Mutational analysis of a minibinder against a DUF3822 family protein

The surface covered by the binder was a largely hydrophobic patch on a DUF3822 family protein from a Bacteroidales bacterium. It comprised the target's N-terminal strand, an exposed strand edge further along the chain, and neighbouring helices and loops. The binder, 90 residues long, met this patch mainly with three strands of its own.

Target sequence: MFTLVPEGFFDPATAREALAEVALVAESDKVFHKQIPHFGAVLIYNVSGGADTPPEIFDILQELPSCSEYNKLLCSWRDGELSMAVGQGRSLLLANSYNAPDFTTAQYFIFLALKSLQLNPEVTTIRFRHKLSAENEMALYRYFKAVECV

Starting binder sequence: RARLKFYIAGNNLWLIAANLDTGQRLIFMSFDDDDDDDDEDRDKARRALAIIQANATPEQIEELIEALEAAGGSFFDALRDLLEEFLEDQ

The predicted pose of the binder on its target:
Amino acid sequence: MFTLVPEGFFDPATAREALAEVALVAESDKVFHKQIPHFGAVLIYNVSGGADTPPEIFDILQELPSCSEYNKLLCSWRDGELSMAVGQGRSLLLANSYNAPDFTTAQYFIFLALKSLQLNPEVTTIRFRHKLSAENEMALYRYFKAVECV
Amino acid sequence: RARLKFYIAGNNLWLIAANLDTGQRLIFMSFDDDDDDDDEDRDKARRALAIIQANATPEQIEELIEALEAAGGSFFDALRDLLEEFLEDQ
């Protein structure tokens, strides 16, 4: 689980409480944080294991500014989890993760997010941080202007 | 049971909506860029309104209106106007 806070509102002494307001945090979980300077943000997340393992959204948020499109859509679908971020110009419009055990469910969440943001997939390039199956890639081409993997 | 938390940090509005039953989160942040025209600010405001409508209580919306009033700026003014209109229609 994760959240973002502005740098000016971040307090390392209360980071766990800030995360617990928007996520379930077990008493045995460790809470870590990472700076995301491009957005002036601190990512706060929990880990059930002993090691600091940042969530996929951390890598997505660091890579999103490198997308050249005005409307930026960057995703990962791994281990039954969809992680995605939407940018527009310099703005971050959405950063989220979803339980998506199959790709049809991942597509549903992607389209739901774009609809809520009033963005048209037919003029949007969707980018994935990994290879997709040919079947899944072709399914996206039905709706998106372009599909870019890796 | 959606929860909404917001911040106004400089020229940025932050919205964090969460569903603690499903573990899903929506994080929205929008920059008030000096290069944006009024139409772009209005479009940003409509997107923020959609997130707020789906996730906030009327009490939280009133708190946000007060915070937006203090902030100032074309995007913040547009959003405040939309939120006030939304509450009137409730």

All structures and binding outcomes described here were computed by prediction, and none was measured. Each round mutated the best design so far, termed the baseline, and was judged against it.

1. Tyr7Phe, Ala9Met and Met29Leu were introduced together, and predicted affinity for the target worsened. On the binder's first strand, Phe7 kept the tyrosine's contacts with target Val5, Pro6 and Phe9, while Met9 reached target Phe9 as well as Pro6. On the third strand, Leu29 exchanged target Phe39 for Leu4 and lost its backbone hydrogen bond to target Leu92. That bond or the tyrosine hydroxyl may have mattered, but the effects could not be separated.

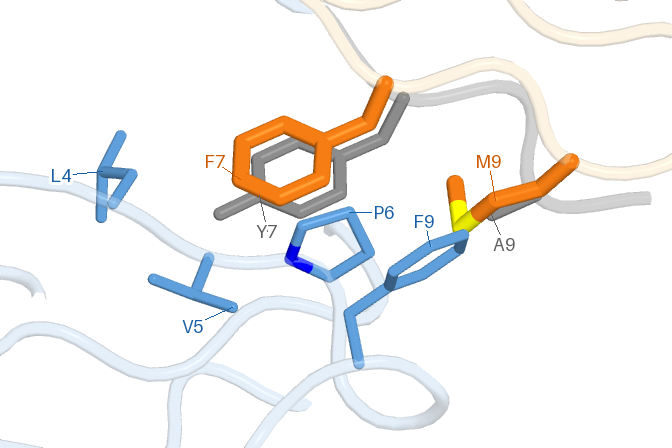
Tyr7Phe and Ala9Met beside target Leu4, Val5, Pro6 and Phe9, with old side chains in gray, new ones in orange and target residues in blue. Only one of the repeated predictions is pictured each time, with dashes for its possible hydrogen bonds; the description keeps to bonds found in a majority of the models.

2. With Gly23Asn and Met29Arg, recognition of the target was expected to continue essentially unaltered. Asn23, in a binder loop, made firmer contact with target Met1. Arg29 retained target Phe39 and the backbone pairing with Leu92, replacing side-chain packing on Leu92 with a hydrogen bond to the backbone of target Arg90. Its long aliphatic stem probably substituted in part for methionine.

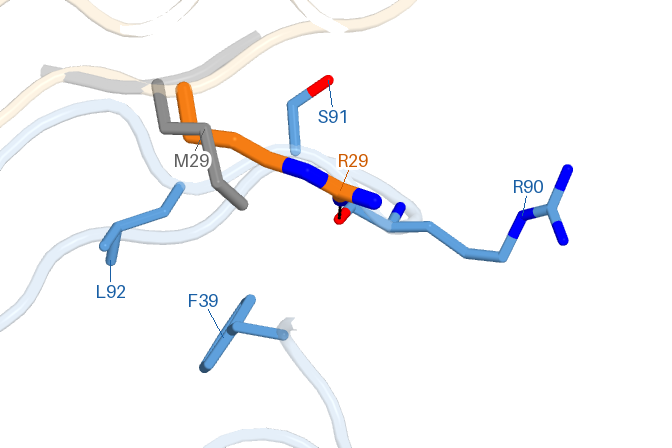
Met29Arg with target Phe39, Arg90, Ser91 and Leu92.

3. Upon Ile27Phe, the modelled complex formed about as readily as before. Ile27, on the third strand, had rested against target Phe2, Thr3 and Leu4 and paired with the backbone of Ala95, whereas the phenylalanine only grazed target Leu93, Leu94 and Asn96. The contacts did not explain why this loss cost so little.

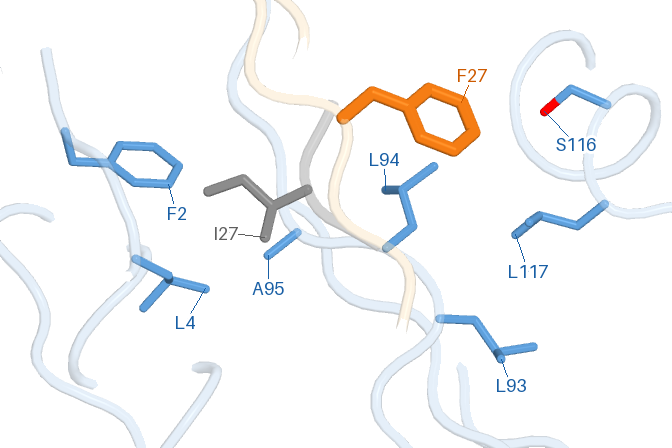
Ile27Phe with target Phe2, Leu4, Leu93, Leu94, Ala95, Ser116 and Leu117.

4. The variant combining Arg3His, Arg25His and Phe31Ser was predicted to be about as good a binder as the baseline. Binder position 3 stayed at the margin, near target Glu21. In the loop, His25 gave up target Met1 but preserved the hydrogen bonds to Phe2 and Asn96. Ser31 lost the phenylalanine's hold on target Arg90 and Ser91, suggesting that an aromatic ring at this end of the third strand was dispensable.

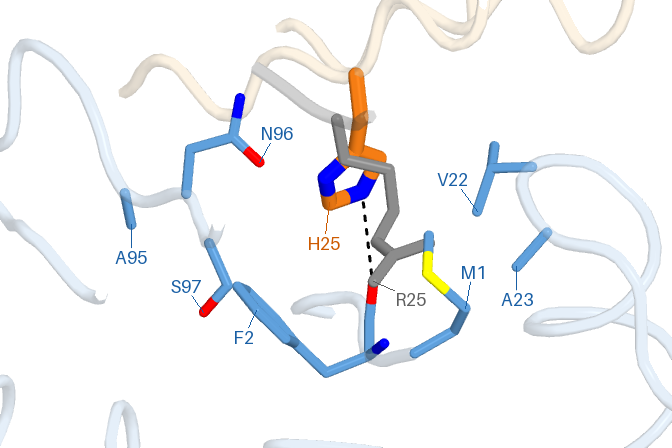
Arg25His with target Met1, Phe2, Val22, Ala23, Ala95, Asn96 and Ser97.

5. For the binder carrying Gln24Tyr, computed association was on par with the baseline. The loop glutamine had only brushed target Ser97, Tyr98 and Phe109, and the tyrosine found no lasting contact despite those nearby aromatic rings.

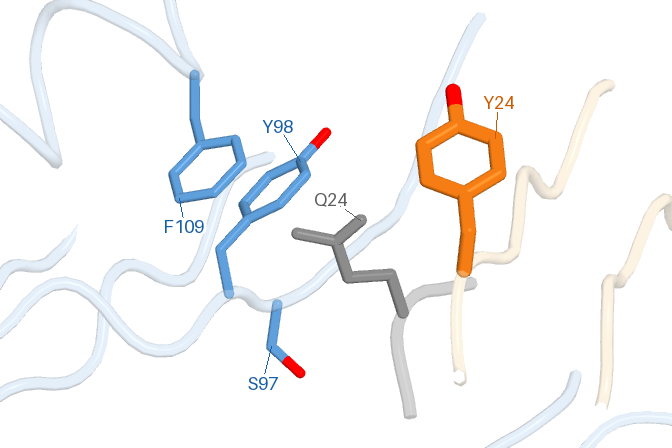
Gln24Tyr with target Ser97, Tyr98 and Phe109.

6. The Asp33Ile variant and the baseline were predicted to bind about equally. The mutation removed a salt bridge between a binder loop and target Arg90, and isoleucine made no steady contact in its place. Exposed ion pairs compete with water and often contribute little, although a new hydrogen bond from binder Ser30 to the backbone of target Leu92 may also have compensated.

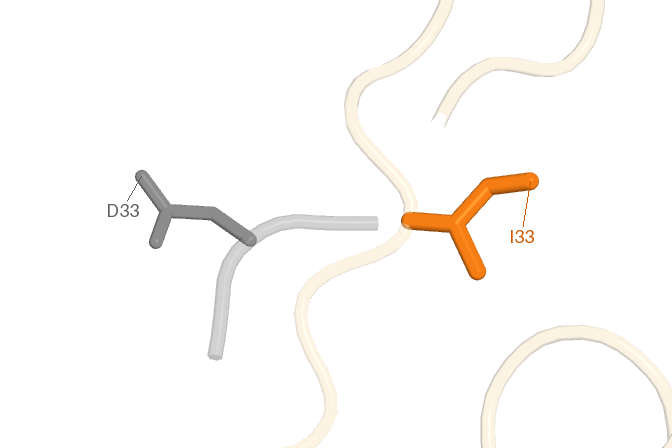
Asp33Ile, with the old binder laid onto the new pose and no target residue close enough to be drawn.

7. Leu20Ile and Phe31Ile were tested next, and predicted affinity was maintained. Loop residue Ile20 still lay against target Val22, with Leu24 replacing Ala23 as its other partner. Ile31 kept contact with target Arg90 and the backbone hydrogen bond to Ser91. Both sites appeared to accept a branched hydrophobic substitute.

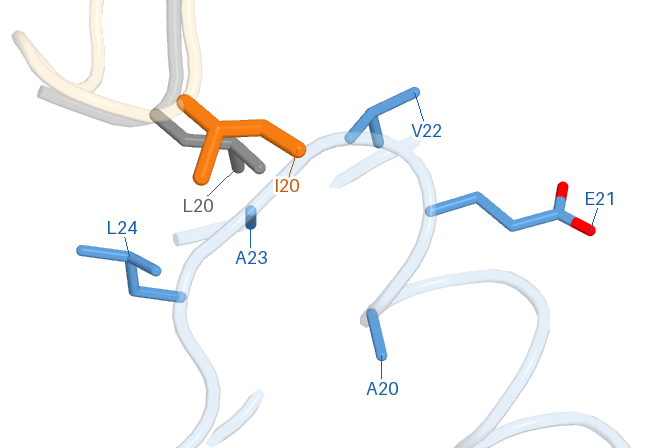
Leu20Ile with target Ala20, Glu21, Val22, Ala23 and Leu24.

8. When Leu20Ile and Phe31Ile were joined by Arg25Phe, recognition was again expected to remain much the same. Phe25 could not donate the arginine's hydrogen bond to the backbone of target Phe2, but it spread over target Phe2, Thr3 and Val22 and kept its backbone bond to Asn96. Ile31 behaved as before, while Ile20 lost steady contact. New nonpolar packing may have balanced these losses.

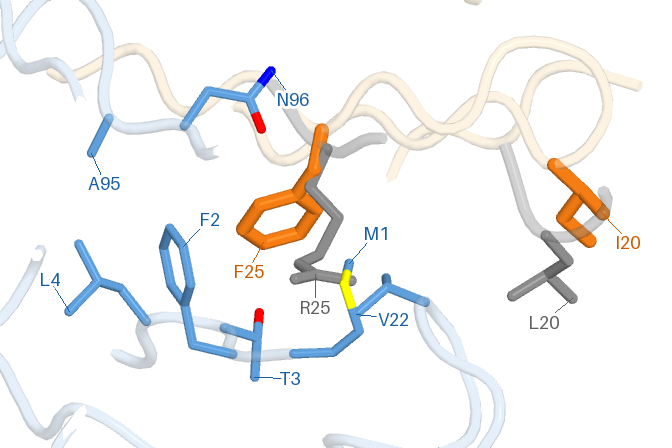
Arg25Phe and Leu20Ile with target Met1, Phe2, Thr3, Leu4, Val22, Ala95 and Asn96.

9. Upon Ile8Arg, Gln24Ile and Phe28Lys, the modelled complex formed less readily. Binder positions 8 and 24 had little contact before or after. On the third strand, Phe28 had leaned on target Leu93, whereas Lys28 lay against target Leu92 and hydrogen-bonded to its backbone and that of Leu94. Binder Leu20 also lost target Val22. Placing a charge among leucines was a plausible penalty, though it was not tested alone.

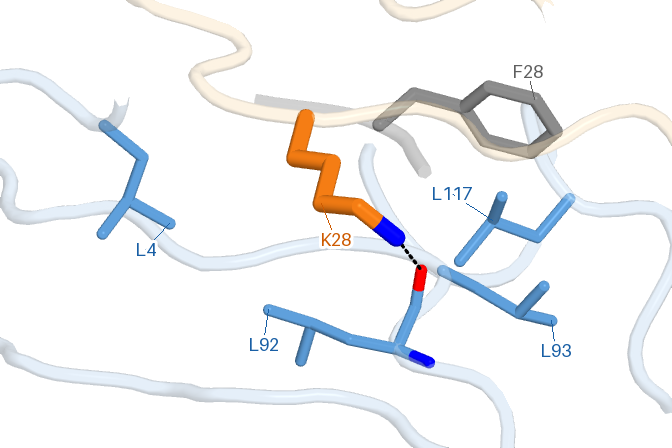
Phe28Lys with target Leu4, Leu92, Leu93 and Leu117.

10. The Arg25Asn and Met29Tyr variant was predicted to bind about as well as the baseline. Asn25 moved from the target's N-terminus to Ser97 and Tyr98, and Tyr29 left target Phe39 and Leu92 for Leu94, Leu117 and a hydrogen bond to Ser116. Binder Leu26 took over contact with target Phe2. The segment thus seemed able to adopt another alignment at little cost.

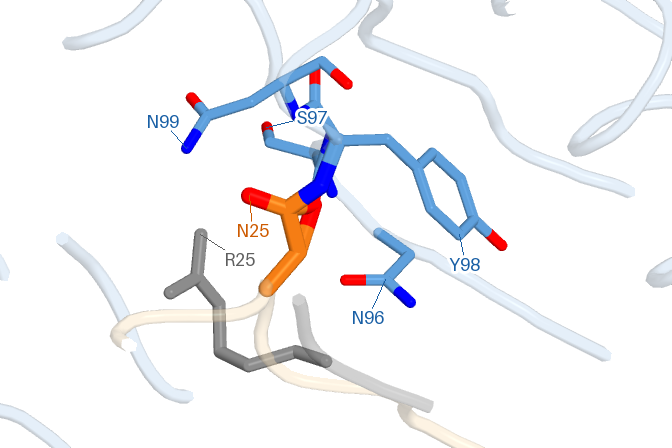
Arg25Asn, with the old binder laid onto the new pose, beside target Asn96, Ser97, Tyr98 and Asn99.

11. For the binder carrying Tyr7Arg, computed association was disfavored relative to the baseline. Tyrosine had covered target Val5, Pro6 and Phe9, but arginine retained only Phe9. A flexible, charged side chain was probably a poor replacement for a flat ring on this nonpolar surface.

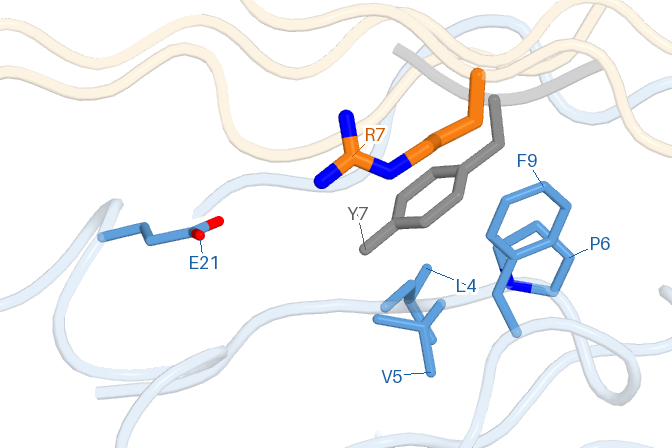
Tyr7Arg with target Leu4, Val5, Pro6, Phe9 and Glu21.

12. The variant with Ala9Leu, Phe28Ile and Arg47Gly matched the baseline in predicted binding. Leu9 added target Phe9 to its Pro6 contact, and Ile28 moved from target Leu93 to Leu4 and Ala95, pairing with the latter's backbone. In the binder's first helix, Gly47 forfeited the arginine's hydrogen bonds to target Gln88 and Leu117. Either those bonds mattered little or the added packing offset them.

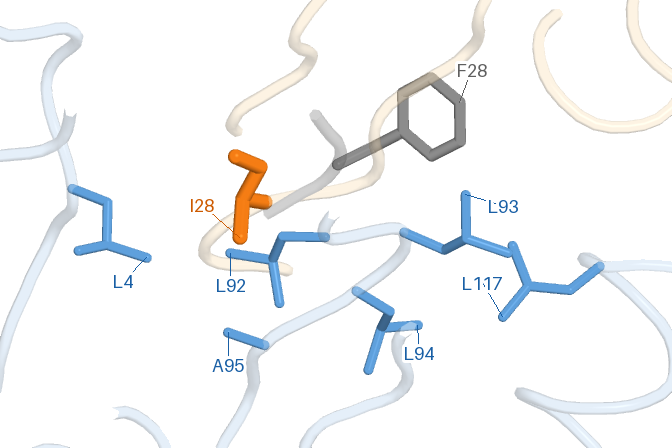
Phe28Ile with target Leu4, Leu92, Leu93, Leu94, Ala95 and Leu117.

13. Asn12Glu was introduced alone, and predicted affinity improved. Asn12, on the second strand, had no steady contact, and the glutamate merely approached target Ser91, so direct contacts did not explain the gain. The third strand, however, appeared to slide by about one residue. Binder Phe28 left target Leu93 for Leu4 and Leu92, Met29 reached target Leu94, and Ser30 hydrogen-bonded to the backbone of target Leu92. The benefit may have come indirectly from this seating. Glu12 was carried forward.

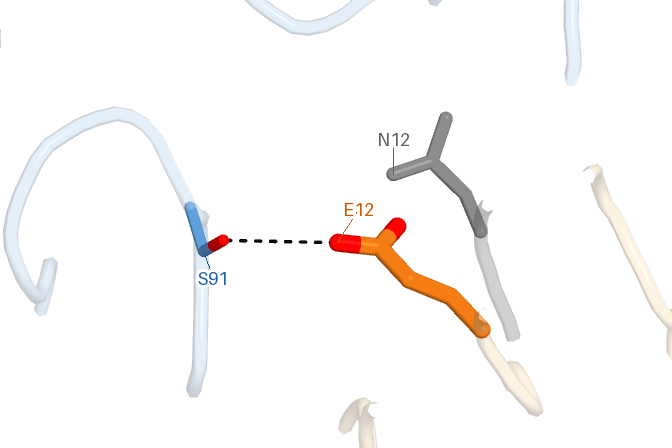
Asn12Glu with target Ser91.

14. With Tyr7Ala and Glu12Gln, recognition was expected to deteriorate sharply. Ala7 lost target Val5 and Pro6, and Gln12 lay only loosely near target Phe39. The binder shifted, and its Phe28 returned from target Leu4 and Leu92 to Leu93. Loss of the ring was consistent with round 11, but removal of the newly acquired charge could also have contributed.

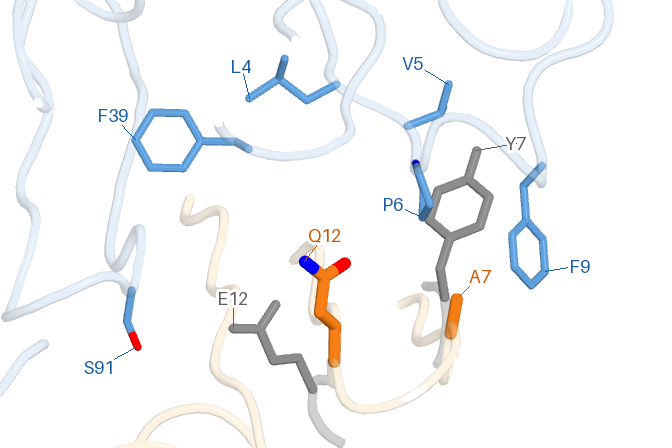
Tyr7Ala and Glu12Gln with target Leu4, Val5, Pro6, Phe9, Phe39 and Ser91.

15. Upon Arg25Asn and Leu26Pro, the modelled complex formed more readily. In this baseline, Arg25 had contacted only target Met1. Asn25 also reached target Phe2 and formed hydrogen bonds to its backbone and to Asn96. Pro26 kept target Val22 while relinquishing Phe2 and Thr3. Proline may have stiffened the loop and positioned the short amide. Since Arg25Asn had brought no net gain in the different setting of round 10, neither mutation could be credited alone, and both were carried forward.

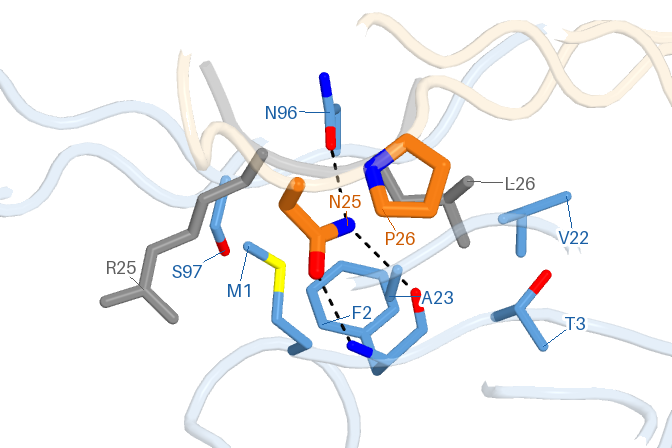
Arg25Asn and Leu26Pro with target Met1, Phe2, Thr3, Val22, Ala23, Asn96 and Ser97.

16. The variant combining Lys5Val, Ile27Thr and Glu88Ala was predicted to be a better binder than the baseline. On the first strand, Val5 replaced a salt bridge to target Glu21 with packing against Glu21 and Val22. Thr27 exchanged packing on target Leu94 and Asn96 for a hydrogen bond to Asn96. Binder position 88, in the third helix, had no steady contact in either form. Valine and threonine both favor strands, and each plausibly suited its local partners, but their shares were unresolved. All three mutations entered the baseline.

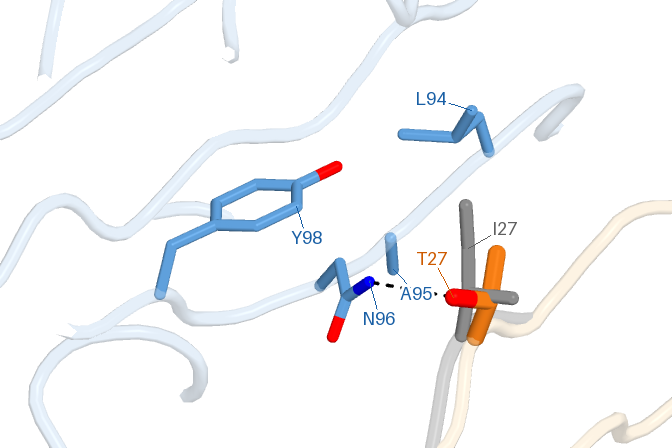
Ile27Thr with target Leu94, Ala95, Asn96 and Tyr98.

17. For the binder carrying Gly23Ala, computed association was level with the baseline. Glycine had skimmed target Met1 and Leu24, and alanine skimmed Met1 and Asn99. This loop position apparently had room for a methyl group but little use for one.

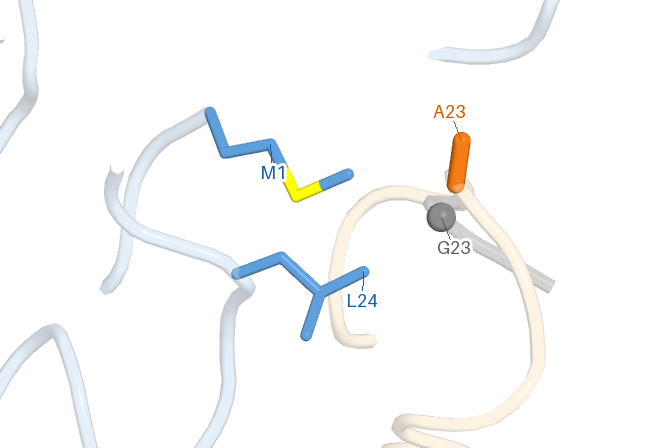
Gly23Ala with target Met1 and Leu24.

18. The Arg3Asp variant was predicted to bind more weakly than the baseline. Arg3, on the first strand, had lain just within reach of target Glu21, and aspartate made no steady contact. The binder's N-terminus gained contacts around target Glu21 to Leu24, while its Ala18 and Leu20 lost target Val22. Because histidine had been tolerated here in round 4, repulsion from the glutamate seemed a likelier cause than loss of arginine itself.

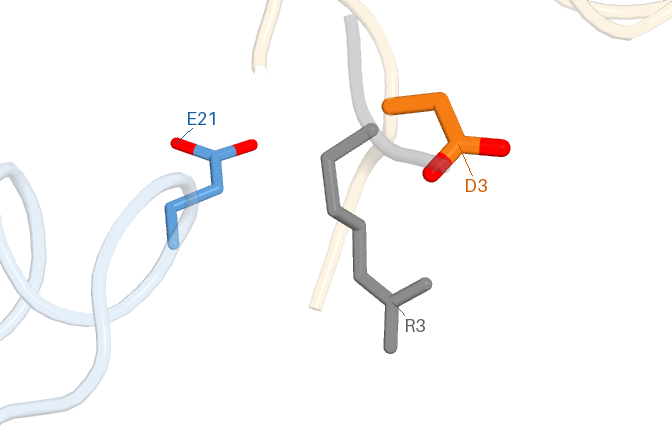
Arg3Asp with target Glu21.

19. Ala18Lys, Gln24Ser and Phe28Leu were introduced together, and predicted affinity worsened greatly. Lys18, on the second strand, still met target Val22, but binder Leu20 lost target Val22, Ala23 and Leu24. Ser24 remained peripheral. Phe28 had engaged target Leu4, Leu92, Leu94 and Ala95, whereas Leu28 kept only Leu92 and lost the backbone pairing with Ala95. Underfilling this site and crowding near target Val22 were both possible causes.

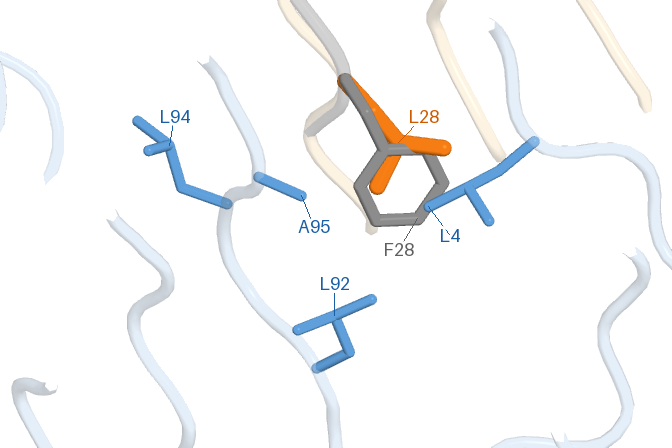
Phe28Leu with target Leu4, Leu92, Leu94 and Ala95.

The best design was that of round 16, carrying Lys5Val, Asn12Glu, Arg25Asn, Leu26Pro, Ile27Thr and Glu88Ala. It was predicted to bind far better than the starting design, and its interface was modelled with confidence.

Final binder sequence: RARLVFYIAGNELWLIAANLDTGQNPTFMSFDDDDDDDDEDRDKARRALAIIQANATPEQIEELIEALEAAGGSFFDALRDLLEEFLADQ

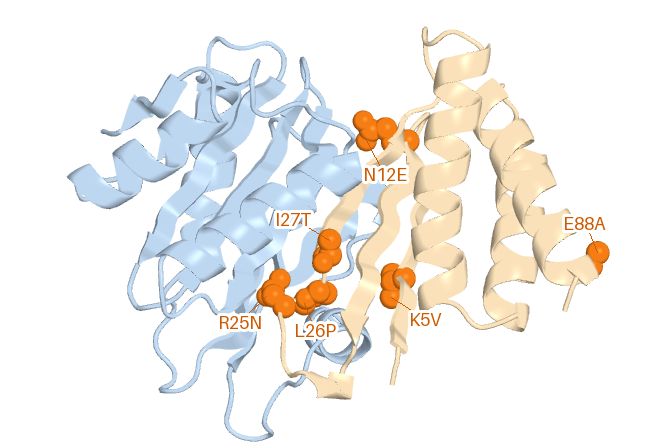
The whole final complex, with the target in pale blue, the binder in pale orange and side chains that differ from the start as orange spheres.

Taken together, the predictions favored nonpolar cover for three parts of the target. Its Leu4, Val5, Pro6 and Phe9 were covered by the binder's aromatic Tyr7 and Trp14, although the latter was never varied. Its Val22 was surrounded by compact hydrophobic residues at binder positions 5, 16, 18, 20 and 26. Its Leu92 to Ala95 strand edge took packing from binder Phe28 and Met29 and backbone pairing from Phe28 and Ser30. Isoleucine at binder position 28 was tolerated only in an earlier setting, and position 29 accepted varied large side chains.

At the rim, the predictions favored short polar residues at binder positions 25 and 27, hydrogen-bonding to target Phe2 and Asn96, together with proline at 26 and glutamate at 12. Binder positions 23, 24, 31 and 33 offered little to gain. The clearest changes to avoid were an acid at binder position 3 and arginine in place of Tyr7. Phenylalanine or alanine at 7, lysine at 18, and lysine or leucine at 28 also appeared in designs predicted to bind more weakly, though always alongside other mutations.